Q: The target is a DUF218 domain-containing protein from Chloracidobacterium, possibly just one domain of it: MVIVPGHAICLRPDAPDLTADDAWALQPYQRGEGGCYLEHIREGIRWAAEDGHRWLVFSGGYTHREHPTRSEAESYRQVAEAQGWWHCREVAARTLTETFARDSYENLRFGLWRFYDALGAWPAEVFVVGWAFKQQRFQWHAAALGWPAERFHYIGVNNPPDLAAAQAGESQALRDFLADPHGRQGRLSAKRHARNPFGRQPPAHWQSLLPH

The starting design is a 93-residue minibinder: MDREHLRTAIVYAERAAREIERTRNLQRAGQSYWGLAILLEFLAEHGVEPREARRLARIASRAFRRIISLRRAKRREARRYLRFLRKLERRLQ

Predicted complex (target, then binder):
Amino acid sequence: MVIVPGHAICLRPDAPDLTADDAWALQPYQRGEGGCYLEHIREGIRWAAEDGHRWLVFSGGYTHREHPTRSEAESYRQVAEAQGWWHCREVAARTLTETFARDSYENLRFGLWRFYDALGAWPAEVFVVGWAFKQQRFQWHAAALGWPAERFHYIGVNNPPDLAAAQAGESQALRDFLADPHGRQGRLSAKRHARNPFGRQPPAHWQSLLPH
Amino acid sequence: MDREHLRTAIVYAERAAREIERTRNLQRAGQSYWGLAILLEFLAEHGVEPREARRLARIASRAFRRIISLRRAKRREARRYLRFLRKLERRLQ
């Protein structure tokens, strides 16, 4: 399974310039990042295309109050359609959207559950394709879920234009998840609440830990 | 703190150190050292057995010395982390 974590909602998936800020529902710190998200989508598709048994999961919920009908995951799939899947159209039939995730931990947890519900089995291998600077955080999430390290692969595609600012925030986020692996308390819980303005709940069985 | 969580943090500290030693990409090495430093701070705060602490200190010292050799711009930062590791070793003994 290949997971592409969402970072923003694409408002105009068929826009002539998907690097333009107005193509995306961006927070101020995400200015200029749209082109990086486009590369995450392309690389996720490329990794899924390398093996005909690999499924692709776009993961990210309805995270923006101003956009009640758009999830990050569904908008990423719409970008893939508008780009003709970068000539890897066979991947479309092996692509799922996971629309409940509110943070990086839930991208992995709910991505795995979405795969299980669709296919009736856990994936043999997990590939997470996204920000290069987030590698240690995702490795920690896999460990917190009980996912074997040898079956987990992180593919760092790129970094944001302001890497120094991203690394400062990453240091705090990794410390928070080290102390609270499931993100149930403090700043992590507050961010989850803020990223779920519509009060959506995943299937109840997604609250279980993953395979042992 | 759960003993399993501390074991997991040790495993990922080792993986971060191995990535720093193996990579020829200076950007990837630089990213992995931030994760390693944070994992070592976490382990120092929660404590590890002295044998594990000595093993981690050796592994991390090699990784930070490789950062010094790979990037002149990162040399001062890497030396700060080597001093931090020496302090960490004394606290974990």

How does it sit?

A: The structures and binding outcomes here are all computed, not measured. On the binder's first helix, His5 rests against target Pro181, Thr8 and Ala9 against Trp140, and Tyr12 against Gln139 and Ala143. On its second helix, Ile38, Leu39 and Phe42 line the target helix running through Ser171, Leu174 and Leu178, while Glu41 forms a salt bridge with target Arg175.

Q: The first step changes binder Tyr12 to Phe. Besides its packing, the tyrosine hydrogen-bonds to the backbone of target Gln139. Would the variant bind better or worse?

A: Better, by prediction, and it becomes the reference. Phe12 loses the hydrogen bond but keeps Gln139 and Ala143 and adds target Trp140, although binder Thr8 leaves Ala143. A plain hydrophobic ring seems to suit this patch.

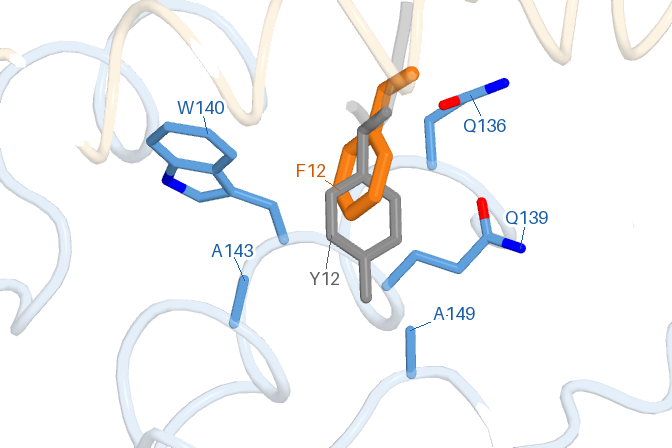
Tyr12 to Phe near target Gln139, Trp140 and Ala143, with the old side chain gray, the new one orange and target residues blue. Dashes in these pictures mark polar contacts in a single prediction; a bond that most other predictions lack is treated as absent in the text.

Q: Binder Phe42 lies against target Leu178 and Ala179. Were we to change Phe42 to Tyr, how would the binder fare?

A: Likely far worse than the reference. No reliable pose emerges. This nonpolar spot may have neither room nor a partner for a hydroxyl.

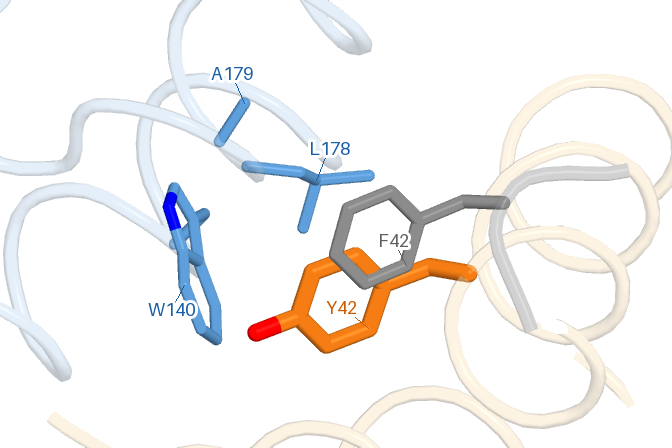
Phe42 to Tyr, with target Trp140, Leu178 and Ala179.

Q: Binder Gln31 now only grazes target Ala132 and Asn159. Where does Gln31 to His land?

A: Below the reference in predicted binding, with the binder's placement uncertain. Such light contacts do little to explain the drop.

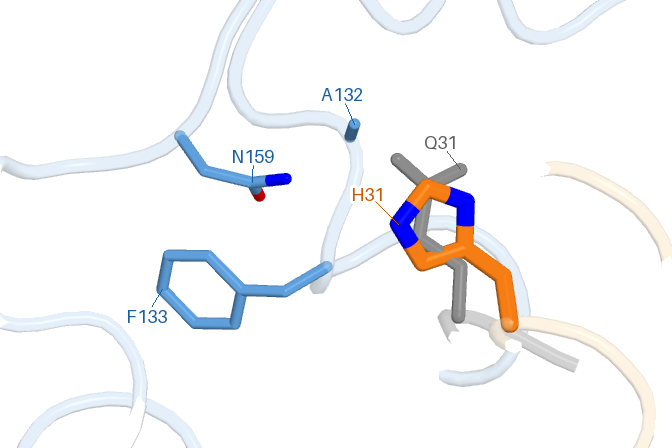
Gln31 to His, with target Ala132, Phe133 and Asn159.

Q: Tell me whether Glu41 to Tyr, at the binder's salt bridge to target Arg175, affects binding.

A: It doesn't appear to in the predictions, so Glu41 stays. The tyrosine finds no lasting partner and the pose shifts. Binder His5 leaves target Pro181, and Thr8 and Phe12 leave Trp140. In exchange, Thr8 meets target Ala143, Phe12 meets Ala149, and binder Arg15 hydrogen-bonds to the Ala149 backbone. These gains may offset the losses.

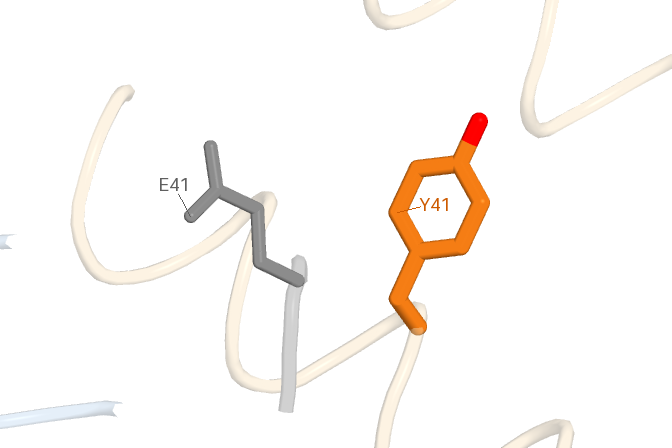
Glu41 to Tyr, with the old binder laid onto the new pose and no target residue near enough to draw.

Q: Binder His5 nestles against target Trp140 and Pro181. With His5 to Lys, would the binder hold on more firmly?

A: No, it is expected to hold less firmly, and the model cannot place it with confidence. A flexible, charged chain is probably a poor substitute for a flat ring against those two cyclic residues.

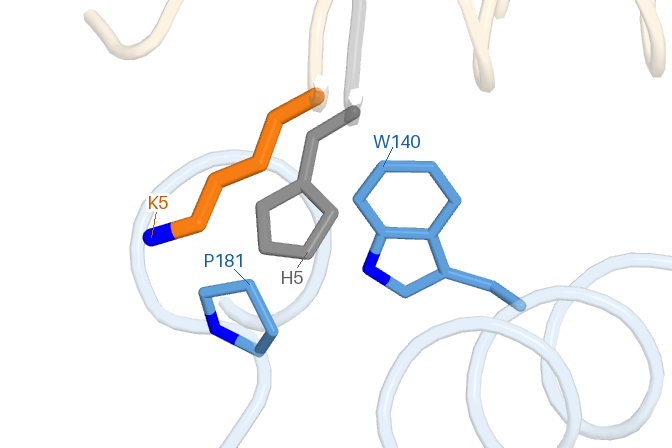
His5 to Lys, with target Trp140 and Pro181.

Q: At that same contact, would His5 to Ala be a gain or a loss?

A: A large predicted loss, again without a dependable pose. A methyl group presumably leaves empty the space that the ring fills and lysine might partly occupy.

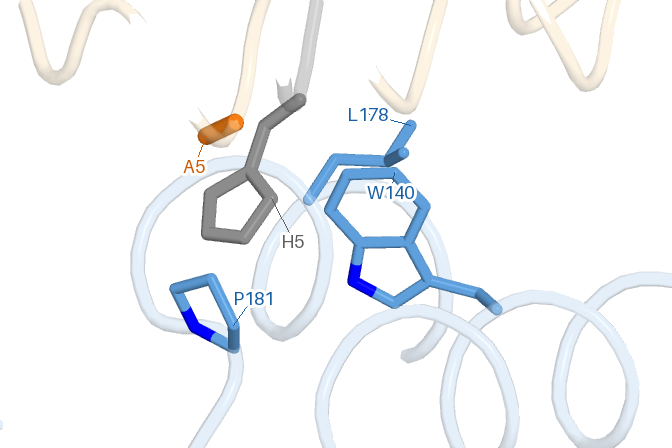
His5 to Ala, with target Trp140, Leu178 and Pro181.

Q: Back at the binder ring on target Leu178 and Ala179, would Phe42 to Trp bind better or worse?

A: Far worse than the reference, the model predicts, and the pose is unresolved. Tyrosine and tryptophan both add size and a polar group, which suggests a snug, hydrophobic site.

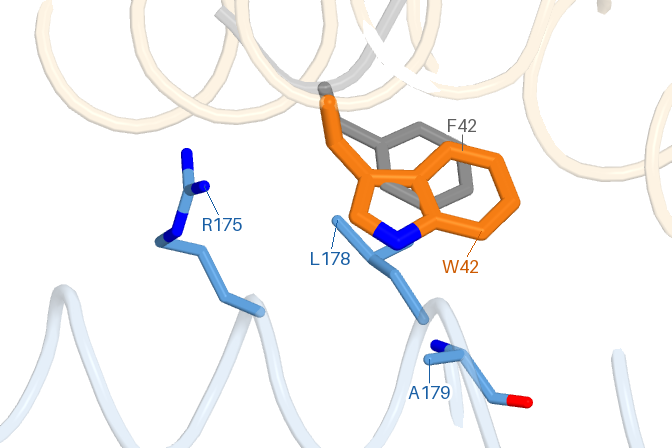
Phe42 to Trp, with target Arg175, Leu178 and Ala179.

Q: Trp34, on the binder's second helix, leans on target Gln167. How would Trp34 to Phe fare?

A: Likely better, and this is the new reference. Phe34 keeps Gln167 and adds target Glu170. The smaller side chain may settle more easily along the nonpolar stems of these polar residues.

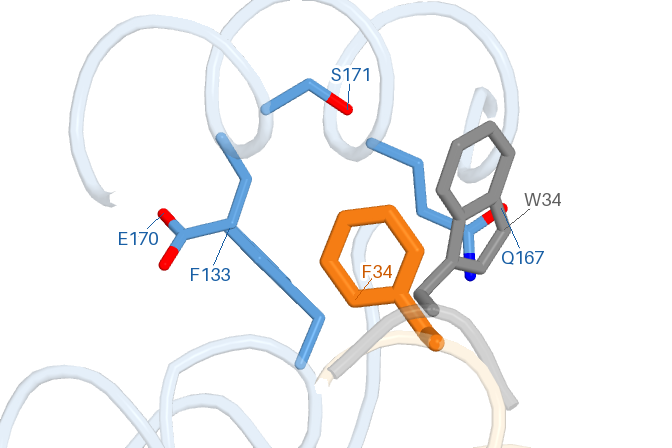
Trp34 to Phe, with target Phe133, Gln167, Glu170 and Ser171.

Q: From that position against target Gln167 and Glu170, where does Phe34 to Ile land?

A: On par in predicted binding, so Phe34 remains. Ile34 touches only Gln167, while binder Gln31 and Phe42 lose target Ala132 and Ala179, respectively. However, binder Ile38 gains target Arg175, and hydrogen bonds form from binder His5 to the target's Leu178 backbone and from binder Gln27 to target Asn159. Position 34 seems to need a hydrophobe smaller than tryptophan, not necessarily a ring.

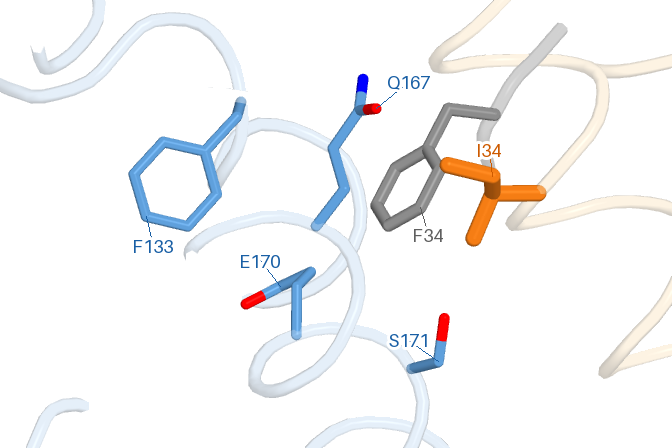
Phe34 to Ile, with target Phe133, Gln167, Glu170 and Ser171.

Q: Binder Glu19 hydrogen-bonds to target Gln135 in the starting design but has no stable partner in the reference. Does Glu19 to Lys affect binding?

A: It seems to: predicted binding weakens sharply. Lys19 merely brushes Gln135. Reversing the charge could matter, but the contacts don't show how.

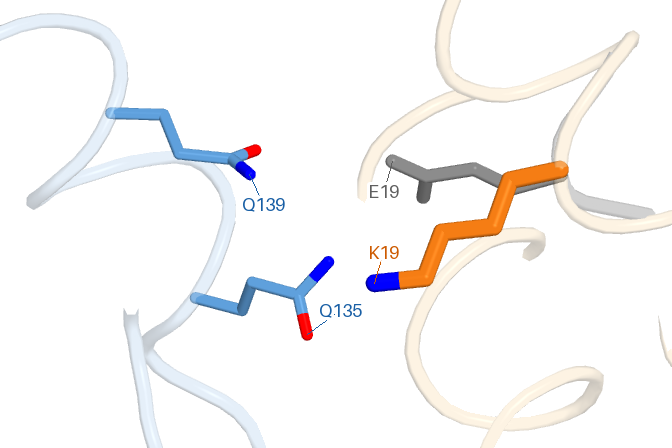
Glu19 to Lys, with target Gln135 and Gln139.

Q: Would changing that same unpartnered Glu19 to Tyr give a firmer hold?

A: No, the computed hold is much weaker, and Tyr19 makes no consistent target contact. Since a neutral replacement also does badly, the cost may lie in losing the acid, perhaps through its pairing with the binder's many arginines.

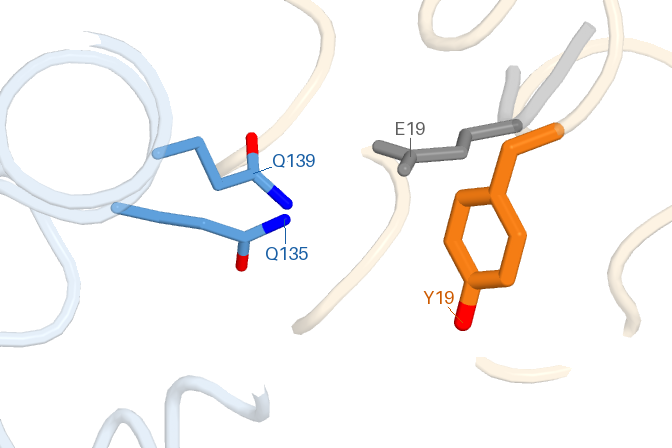
Glu19 to Tyr, with target Gln135 and Gln139.

Q: Arg28, on the binder's second helix, has no regular contact with the target. Would Arg28 to Lys be a gain or a loss?

A: A predicted gain, and the reference now carries it. Lys28 keeps the positive charge and likewise has no steady partner, so the contacts leave this unexplained.

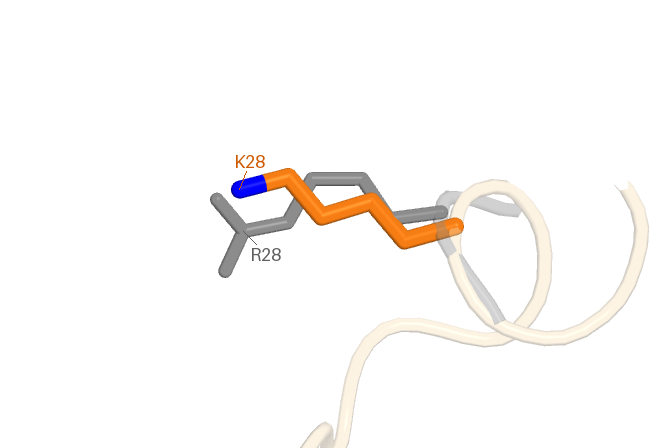
Arg28 to Lys, with no target residue near enough to draw.

Q: Binder Leu40 also lacks a lasting target contact. Would Leu40 to Phe bind better or worse?

A: Worse than the reference, by prediction. Phe40 doesn't engage the target either, though binder Glu19 regains its hydrogen bond to target Gln135. The larger ring might disturb the binder's own packing.

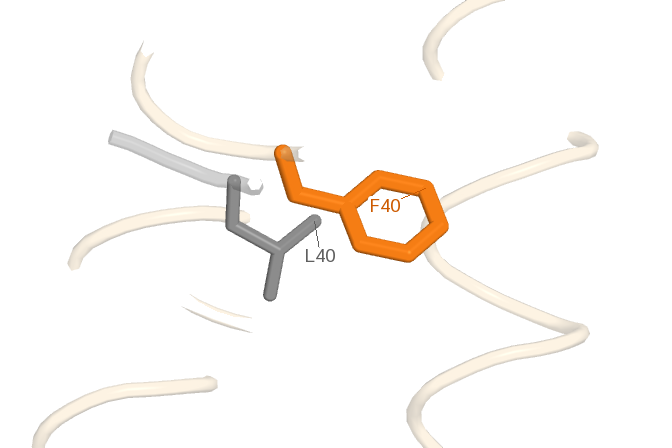
Leu40 to Phe, with no target residue within drawing range.

Q: Binder Gln31 currently rests on target Ala132. How would Gln31 to Lys fare?

A: Likely far worse, with no trustworthy pose. Together with the histidine result, this suggests that the spot prefers a neutral amide to a ring or a positive charge.

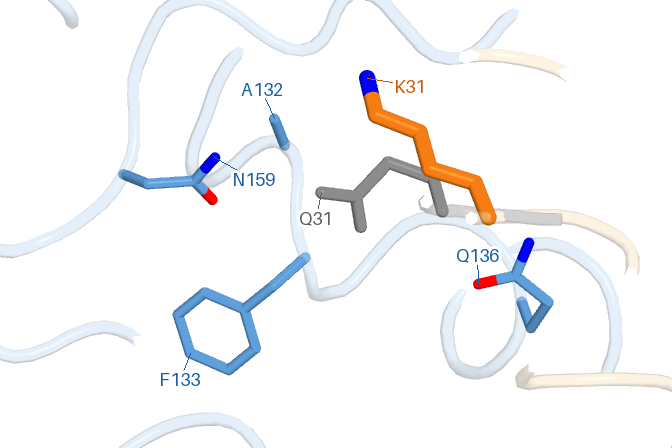
Gln31 to Lys, with target Ala132, Phe133, Gln136 and Asn159.

Q: Ala13, on the binder's first helix, makes no steady target contact. Where does Ala13 to Gly land?

A: Above the reference in predicted binding, so it is kept. Gly13 has no target partner either. Binder His5 gains target Ala179 and a hydrogen bond to the Leu178 backbone, and Thr8 regains Ala143. Meanwhile, binder Met1, Gln31 and Leu39 lose target Ala179, Ala132 and Leu178, respectively. Glycine usually destabilizes helices, but here removing a methyl may let the helix reseat.

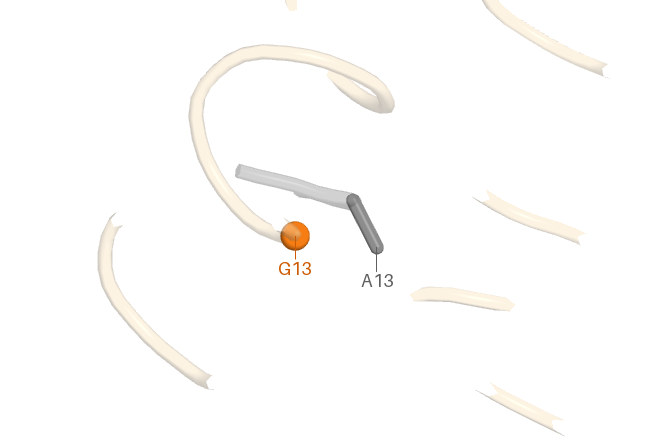
Ala13 to Gly, with the old binder laid onto the new pose and no target residue close enough to show.

Q: Which design is best overall?

A: The one combining Tyr12 to Phe, Trp34 to Phe, Arg28 to Lys and Ala13 to Gly. It has a confidently modelled interface and is predicted to bind far better than the start: MDREHLRTAIVFGERAAREIERTRNLQKAGQSYFGLAILLEFLAEHGVEPREARRLARIASRAFRRIISLRRAKRREARRYLRFLRKLERRLQ

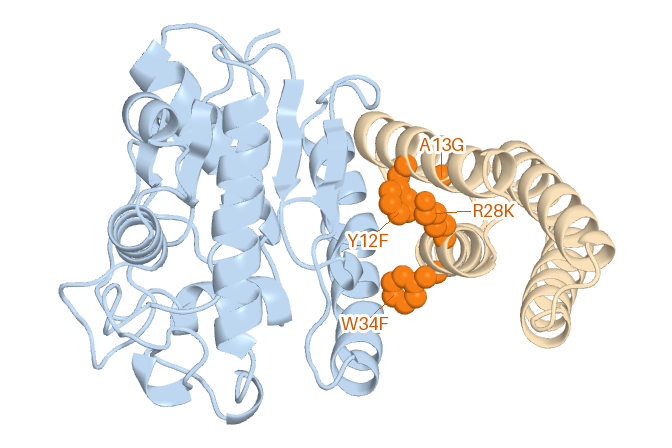
The whole final complex, with the target pale blue, the binder pale orange and side chains differing from the start as orange spheres.

Q: What does this target want from a binder?

A: The predictions favor two helices presenting well-fitted, mostly hydrophobic side chains. On the first, binder His5 and Phe12 supply rings beside target Trp140, small Thr8, Ala9 and Val11 cover Trp140, Ala143 and Ala144, and Arg15 hydrogen-bonds to the backbone of target Ala149 and Phe152. On the second, a medium hydrophobe at 34, Ile38 and Phe42 follow the target from Gln167 to Ala179. Binder Glu41 pairs with target Arg175, though that bridge appears replaceable.

They disfavor larger, more polar rings at binder positions 12, 34 and 42, lysine or alanine at 5, and phenylalanine at 40. They also favor keeping Glu19 and Gln31 and adopting Gly13 and Lys28, so a residue with little target contact is not necessarily free to change.